# Substitutions in a minibinder against a CesT family chaperone

The target was a Tir chaperone (CesT) family protein from Succinivibrio, or possibly one domain of it. The site spanned several β-strands and their neighboring loops and helices, mixing hydrophobic side chains with acidic ones.

Target sequence: MSLFASIIKELSELMELNIEVDANDSCLLEFGSLIITLQYRQAEDDIAIFSVVTDPEKISTLSESVLRAALCLSYNGTGTGMNFIGLLNENLVLTNYIPVEGITAEELLQRIYTFSQSAQNVHDSLIVMSNPNLKNKSSANSVSENDLDPMNFMSV

Starting minibinder, 66 residues: DRLREALRRAGAGGLSDAEIARIRELIKTAPALEIGAQFNLSAKETKAVNEVSRELNPERFAVVPQ

Computed backbone of the complex, before any changes:
């Protein structure tokens, strides 16, 4: 059993789920409407964690306003929870990499939940920030998501 | 065919029968995002592949309770 498969077995026990590792060392976790993928990368000895954060039913095209929102969320990393936003085939994808050396299943679990919260936040923020009517309705609490206020630079 | 119909509804009029057959095999072992990249699928087409994969291979998707 590979170290990755062993960690996923322990993770499955912690989560009380049956997490299948496929032939390509990938796992699929469904958090509400989001699919979070874990992919072991042998050359790097890490776990790529990623999720599509754009729903084509709600964001039909990657307009300039959507892409600007993604860049705003990426400023200093706090809008994305210190994860990367990338573009693949008309999808915006939130991604990070988790080194396998020294990691416990408990730490991996914590990173997965933190990532899922960030992915959900990015998904929701892209909808609100790219739609002027929705942006106006939720602006009271949206400042912390952008983290562009100079007084908040200390949180970096 | 469920996959062919879902892809046509999503706008994938340009996929050959061979490509659809290959996607049908890949949904057993690969995430829809990777399939979409390999076949240059749009976001709607990729979402359709994922929905069919969830329908045909539900055991691959670990549903986290909320």
């Amino acid at each position: 059993m590979s170290l990755f498969a062993s960690i996923i077995k322990e993770l499955s026990e912690l989560m009380e789920l049956n997490i299948e590792v496929d032939a390509n060392d990938s796992c699929l976790l469904e958090f509400g409407s989001l699919i979070i993928t874990l992919q072991y990368r042998q050359a790097e000895d890490d776990i790529a964690i990623f999720s599509v954060v754009t729903d084509p039913e709600k964001i039909s095209t990657l307009s300039e306003s959507v892409l600007r929102a993604a860049l705003c969320l990426s400023y200093n990393g706090t809008g994305t929870g210190m994860n990367f936003i990338g573009l693949l085939n008309e999808n915006l994808v939130l991604t990070n990499y988790i080194p396998v050396e020294g990691i416990t299943a408990e730490e991996l679990l914590q990173r997965i939940y933190t990532f899922s919260q960030s992915a959900q936040n990015v998904h929701d923020s892209l909808i609100v920030m790219s739609n002027p009517n929705l942006k106006n309705k939720s602006s009271a609490n949206s400042v912390s998501e952008n983290d562009l206020d100079p007084m908040n630079f200390m949180s970096v | 065919d469920r996959l062919r119909e879902a892809l046509r509804r999503a706008g994938a009029g340009g996929l050959s029968d061979a490509e659809i057959a290959r996607i049908r095999e890949l949904i057993k072992t690969a995430p829809a995002l990777e399939i979409g990249a390999q076949f240059n699928l749009s976001a709607k087409e990729t979402k359709a592949v994922n929905e069919v994969s969830r329908e045909l291979n539900p055991e691959r998707f670990a549903v986290v309770p909320q």

All structures and binding effects described here were computed, and none was measured. Each round modified the working design, meaning the best one up to that point. Residues belong to the binder unless marked as the target's.

## Helix 3 and the C-terminal tail

Round 1 put aspartate in place of Glu34, and computed binding stayed about level. The glutamate, in helix 3, had only grazed target Gln39 and Phe50, and the shorter acid made no lasting contact. There was probably little to lose, and Glu34 stayed.

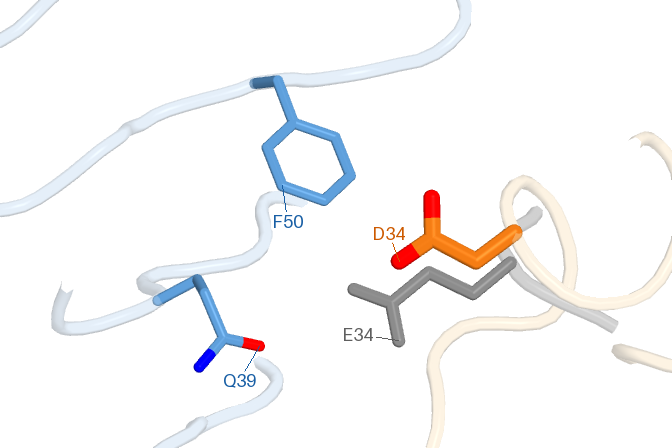
Aspartate (orange) in place of Glu34 (gray), with target Gln39 and Phe50 in blue. These views use one predicted model apiece and draw its polar contacts as dashes; only those that persist from model to model count as bonds in the text.

With isoleucine in place of Val64 in round 2, predicted affinity increased. Both versions of this tail residue shared a backbone hydrogen bond with target Glu30 and lay against target Met15, Phe31 and Tyr113. Isoleucine traded packing against target Glu30 for target Leu29, suggesting that its extra carbon filled the hydrophobic pocket better. The Pro65 backbone also gained a hydrogen bond to target Tyr113. Ile64 entered the working design.

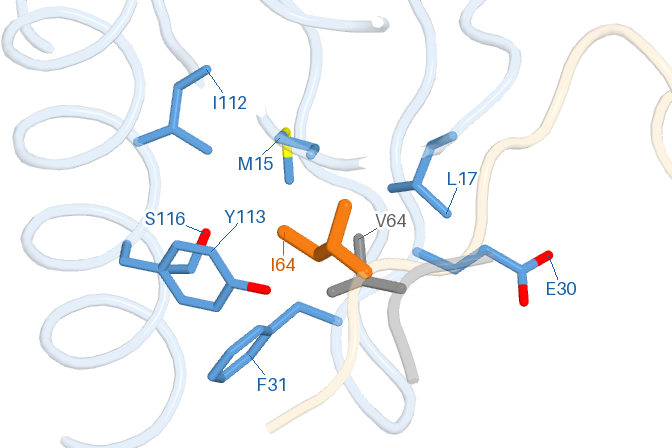
Isoleucine in place of Val64, among target Met15, Glu30, Phe31 and Tyr113.

Round 3 tried arginine in place of Ala62 and ranked far worse. The tail kept its backbone pairing with target Leu28 and Glu30, but where alanine had rested on target Ile19, arginine reached to target Leu17 and Asn18. A new hydrogen bond to the latter's backbone apparently could not repay the disturbed packing, which included Arg60 leaving target Leu28. Ala62 was retained.

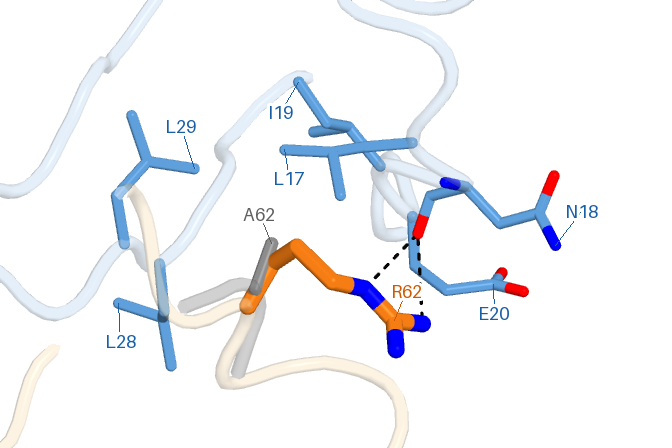
Arginine in place of Ala62, near target Leu17, Asn18 and Ile19.

## The faces of helices 3 and 4

Round 4 combined serine in place of Asp1 with glutamine in place of Asn50, and computed binding went up. Position 1 had no stable contact either way. In helix 4, the longer glutamine settled against target Ile35, which asparagine had only brushed, and Gln66 gained a hydrogen bond to target Gln120. The added reach may have helped, but the substitutions were not tested separately. Both were carried forward.

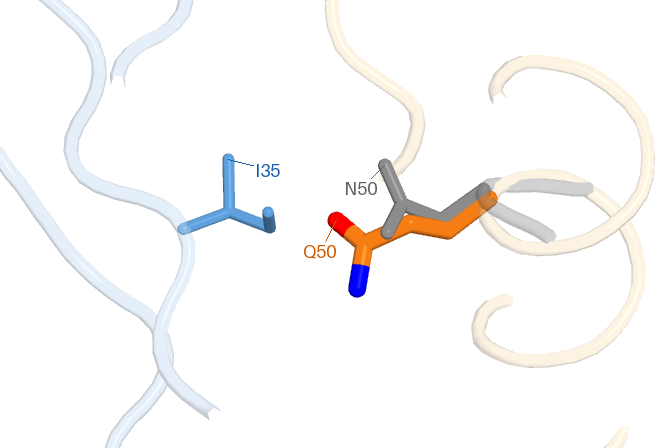
Glutamine in place of Asn50, beside target Ile35.

Methionine in place of Lys44, in round 5, left predicted affinity essentially unchanged. This helix 4 residue still leaned on target Pro56 and now also met target Glu57, so its positive charge seemed dispensable. The working design kept lysine.

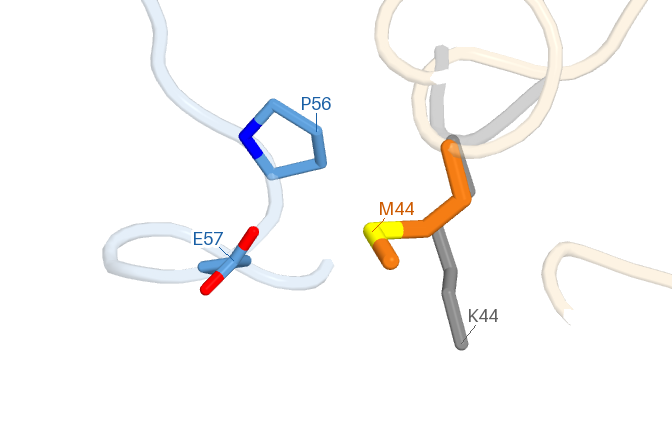
Methionine in place of Lys44, with target Pro56 and Glu57.

In round 6, valine in place of Ala30 and histidine in place of Glu34 were together predicted to boost binding. Position 30, in the loop before helix 3, merely shifted its glancing contact from target Asp22 to target Asn24. Histidine lay against target Phe50, plausibly a better partner for a ring than for a carboxylate, although Pro31 lost contact with target Thr37. The credit belonged to the pair, and both joined the working design.

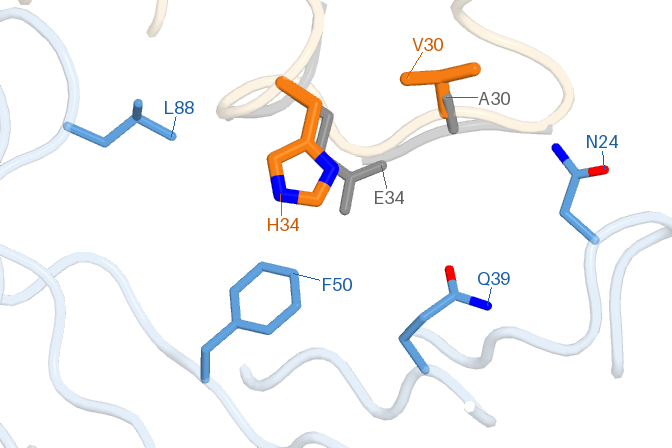
Histidine in place of Glu34 and valine in place of Ala30, with target Asn24, Gln39, Phe50 and Leu88.

## Salt bridges and backbone contacts

Round 7 introduced valine in place of Lys47 and asparagine in place of Ala62, and computed binding went down. Valine preserved helix 4's contact with target Pro56 but could not replace the salt bridge to target Asp55. Asparagine kept alanine's contacts and added a hydrogen bond to the backbone of target Leu28. The lost charge pair was a plausible cause, though a larger residue at 62 may also have cost something. Neither was kept.

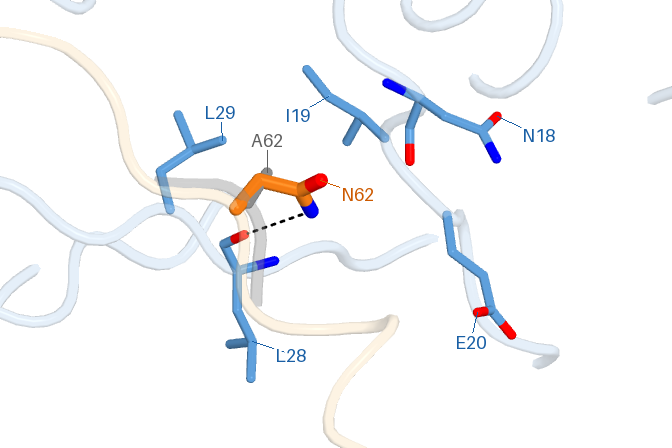
Asparagine in place of Ala62, near target Ile19, Leu28 and Leu29.

Aspartate in place of Arg60 and arginine in place of Gln66 ranked worse in round 8. Arg60 had formed a salt bridge with target Asp22 and rested on target Leu28, whereas aspartate hardly engaged the target and brought negative charge to an acidic loop. Arg66 kept target Phe31, lost target Gly32 and hydrogen-bonded to target Gln120. The charge reversal looked the likelier problem, and both were dropped.

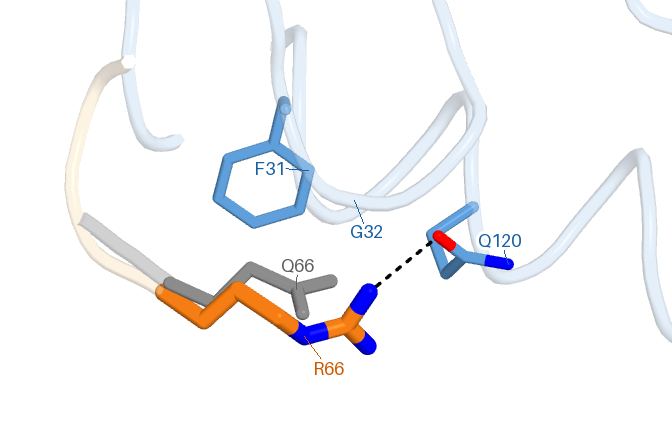
Arginine in place of Gln66, with target Phe31, Gly32 and Gln120.

Round 9 put proline in place of Val30 and valine in place of His34, and predicted affinity decreased sharply. Neither new residue held a contact, and positions 31 and 34 both came off target Phe50. Backbone hydrogen bonds from Thr29 to target Asn24 and from Gly36 to target Asn89 also vanished. Proline restricts the backbone and valine is a poor helix former, so either might have shifted this segment. The pair was discarded.

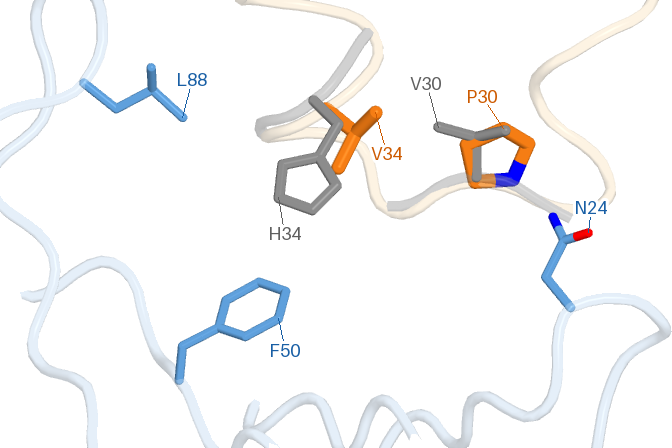
Valine in place of His34 and proline in place of Val30, with target Asn24, Phe50 and Leu88.

Isoleucine in place of Pro65 was predicted to diminish binding in round 10. The backbone hydrogen bond to target Tyr113 disappeared, as did the packing of Ile64 against that tyrosine. Proline's rigidity may have held the end of the tail in position, and it remained in the working design.

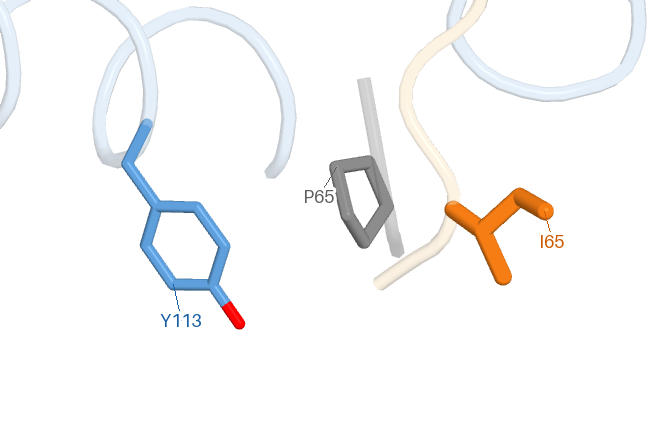
Isoleucine in place of Pro65, beside target Tyr113.

## Helix 4 and the tail along the target's strands

Round 11, with glutamate in place of Gln50 and tyrosine in place of Asn57, ranked about the same. Glutamate, similar in length to glutamine, still reached target Ile35, while loop position 57 stayed out of steady contact. The salt bridge from Lys47 to target Asp55 was lost without an evident penalty, a reason for caution in blaming it for round 7. Neither substitution was adopted.

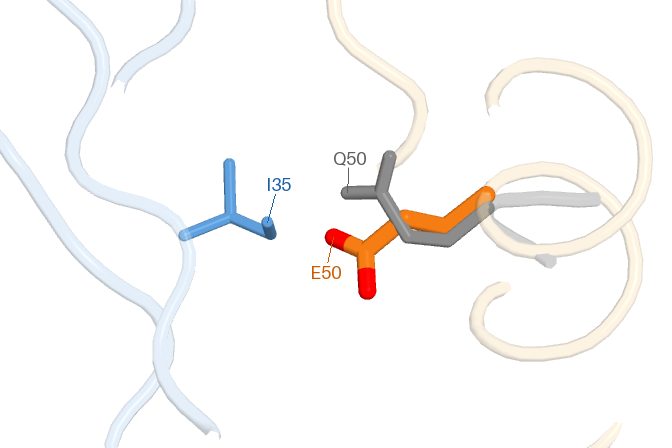
Glutamate in place of Gln50, next to target Ile35.

Leucine in place of Ile64 made little difference to computed binding in round 12. It kept the backbone pairing and its contacts with target Leu29 and Phe31, but gave up target Met15 and Tyr113. New packing against target Glu30, by leucine itself, Arg54 and Phe61, may have compensated. Isoleucine stayed.

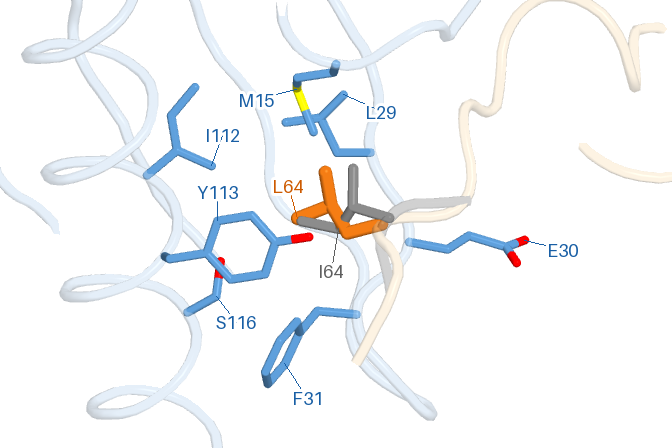
Leucine in place of Ile64, among target Met15, Leu29, Glu30, Phe31 and Tyr113.

Round 13 paired threonine in place of Gln50 with histidine in place of Arg60, and computed binding went down steeply. The short threonine only skimmed target Ile35. Histidine touched target Glu20 and Asp22 and gained a backbone hydrogen bond with target Leu28, but lacked arginine's salt bridge. Ala43 also lost its backbone hydrogen bond to target Glu90. Any of these losses could have contributed, and the working design was unchanged.

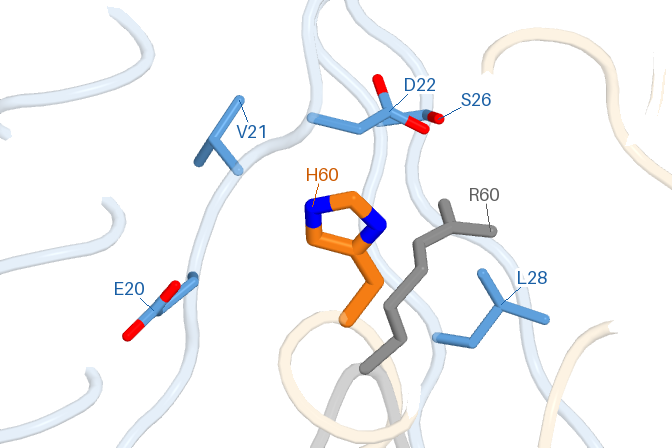
Histidine in place of Arg60, with target Glu20, Asp22 and Leu28.

## Helix 3 and the hydrophobic patches

In round 14, leucine in place of Ala37 and valine in place of Ile64 ranked worse. Leucine met only target Leu88, as alanine had. Valine lost target Leu29 and Tyr113, and Pro65 lost its hydrogen bond to that tyrosine. This agreed with round 2, though leucine's share remained unknown. Both were set aside.

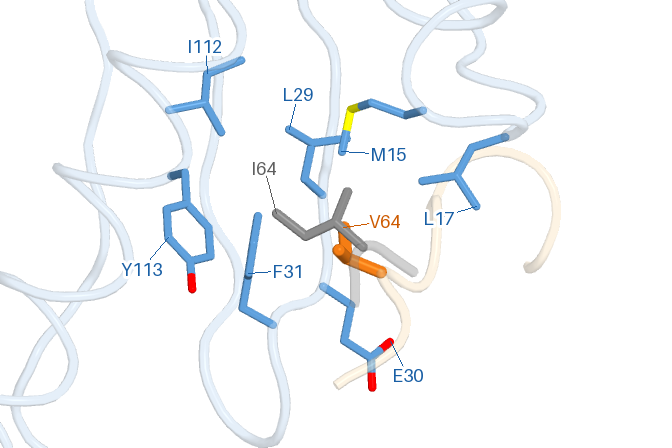
Valine in place of Ile64, among target Met15, Leu17, Leu29, Phe31 and Tyr113.

Isoleucine in place of His34 and serine in place of Leu41 greatly decreased predicted affinity in round 15. Isoleucine still contacted target Phe50, but loop position 41 lost its backbone hydrogen bond to target Asn89. Pro31 also left target Phe50, and Leu33 left target Leu88 and Asn91, suggesting that helix 3 sat less snugly. His34 and Leu41 were retained.

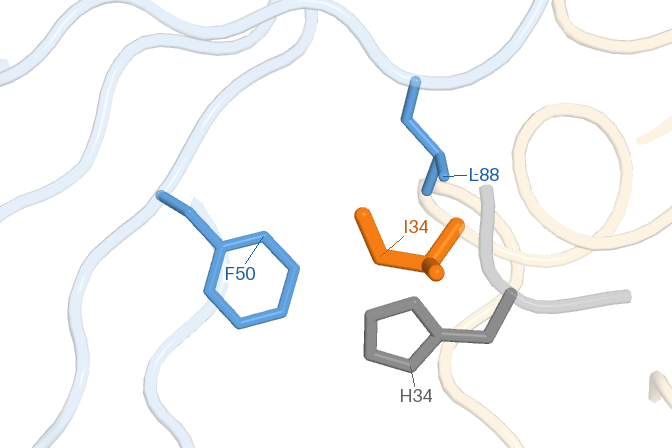
Isoleucine in place of His34, with target Phe50 and Leu88.

Round 16 used asparagine in place of Thr29 and methionine in place of Leu33, which were predicted to diminish binding. Asparagine, in helix 2, kept the backbone hydrogen bond to target Asn24 and added contact with target Asp22. Methionine covered target Phe50, Val52, Leu88 and Val93 as leucine had, but missed target Asn91. Branched leucine may have fitted better than flexible methionine, although the contacts gave no clear cause. Neither was kept.

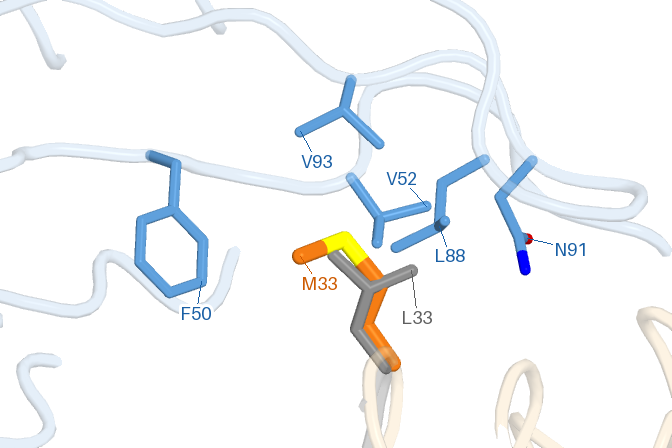
Methionine in place of Leu33, among target Phe50, Val52, Leu88, Asn91 and Val93.

With leucine in place of Ala37 and alanine in place of Glu59, computed binding went down in round 17. Leucine again lay on target Leu88, while alanine removed a negative charge near target Glu20, which would ordinarily be favorable. As in round 14, target Glu57 gained a salt bridge with Lys47 but also a like-charged neighbor in Glu51. The recurrence hinted that bulk at 37 nudged the helices, but leucine was never tested alone. Both were dropped.

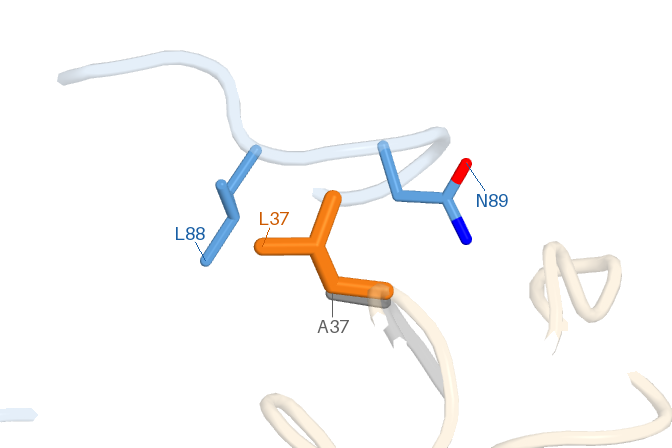
Leucine in place of Ala37, beside target Leu88 and Asn89.

## The whole interface

The best design was the one from round 6, carrying Ser1, Val30, His34, Gln50 and Ile64. It ranked far better than the start, and its interface was predicted with confidence.

Final sequence: SRLREALRRAGAGGLSDAEIARIRELIKTVPALHIGAQFNLSAKETKAVQEVSRELNPERFAVIPQ

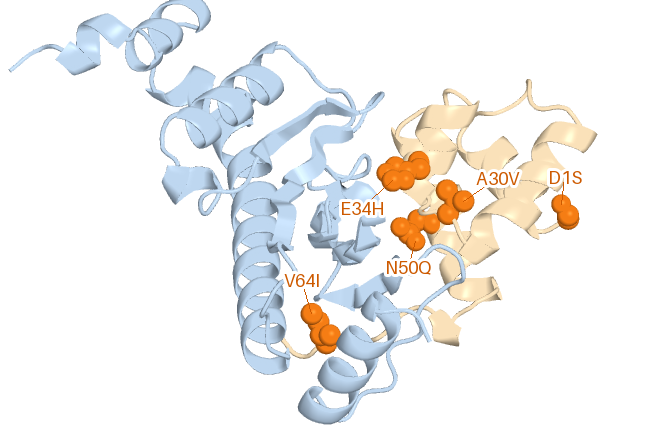
The final complex, with the target pale blue, the binder pale orange and side chains that differ from the start as orange spheres.

The predictions favored a tail whose backbone paired with the target strand at Leu28 and Glu30. Along it, they preferred arginine at 60 facing target Asp22, a small alanine at 62, isoleucine or leucine at 64 in the hydrophobic pocket, and proline at 65. Positions 62, 64 and 65 had the firmest evidence, since each was changed alone.

On the helices, the favored designs had leucine at 33 on the hydrophobic patch, histidine at 34 against target Phe50, alanine at 37, and a side chain at 50 long enough to reach target Ile35. They also kept Leu41 and Lys47 beside the target's loops. These preferences rested on paired substitutions and were less certain.

The predictions argued against arginine at 62 and isoleucine at 65 and, more tentatively, against removing the positive charge at 60, adding bulk at 37 or disturbing the loops around helix 3. A new hydrogen bond did not reliably make up for lost packing or a lost salt bridge.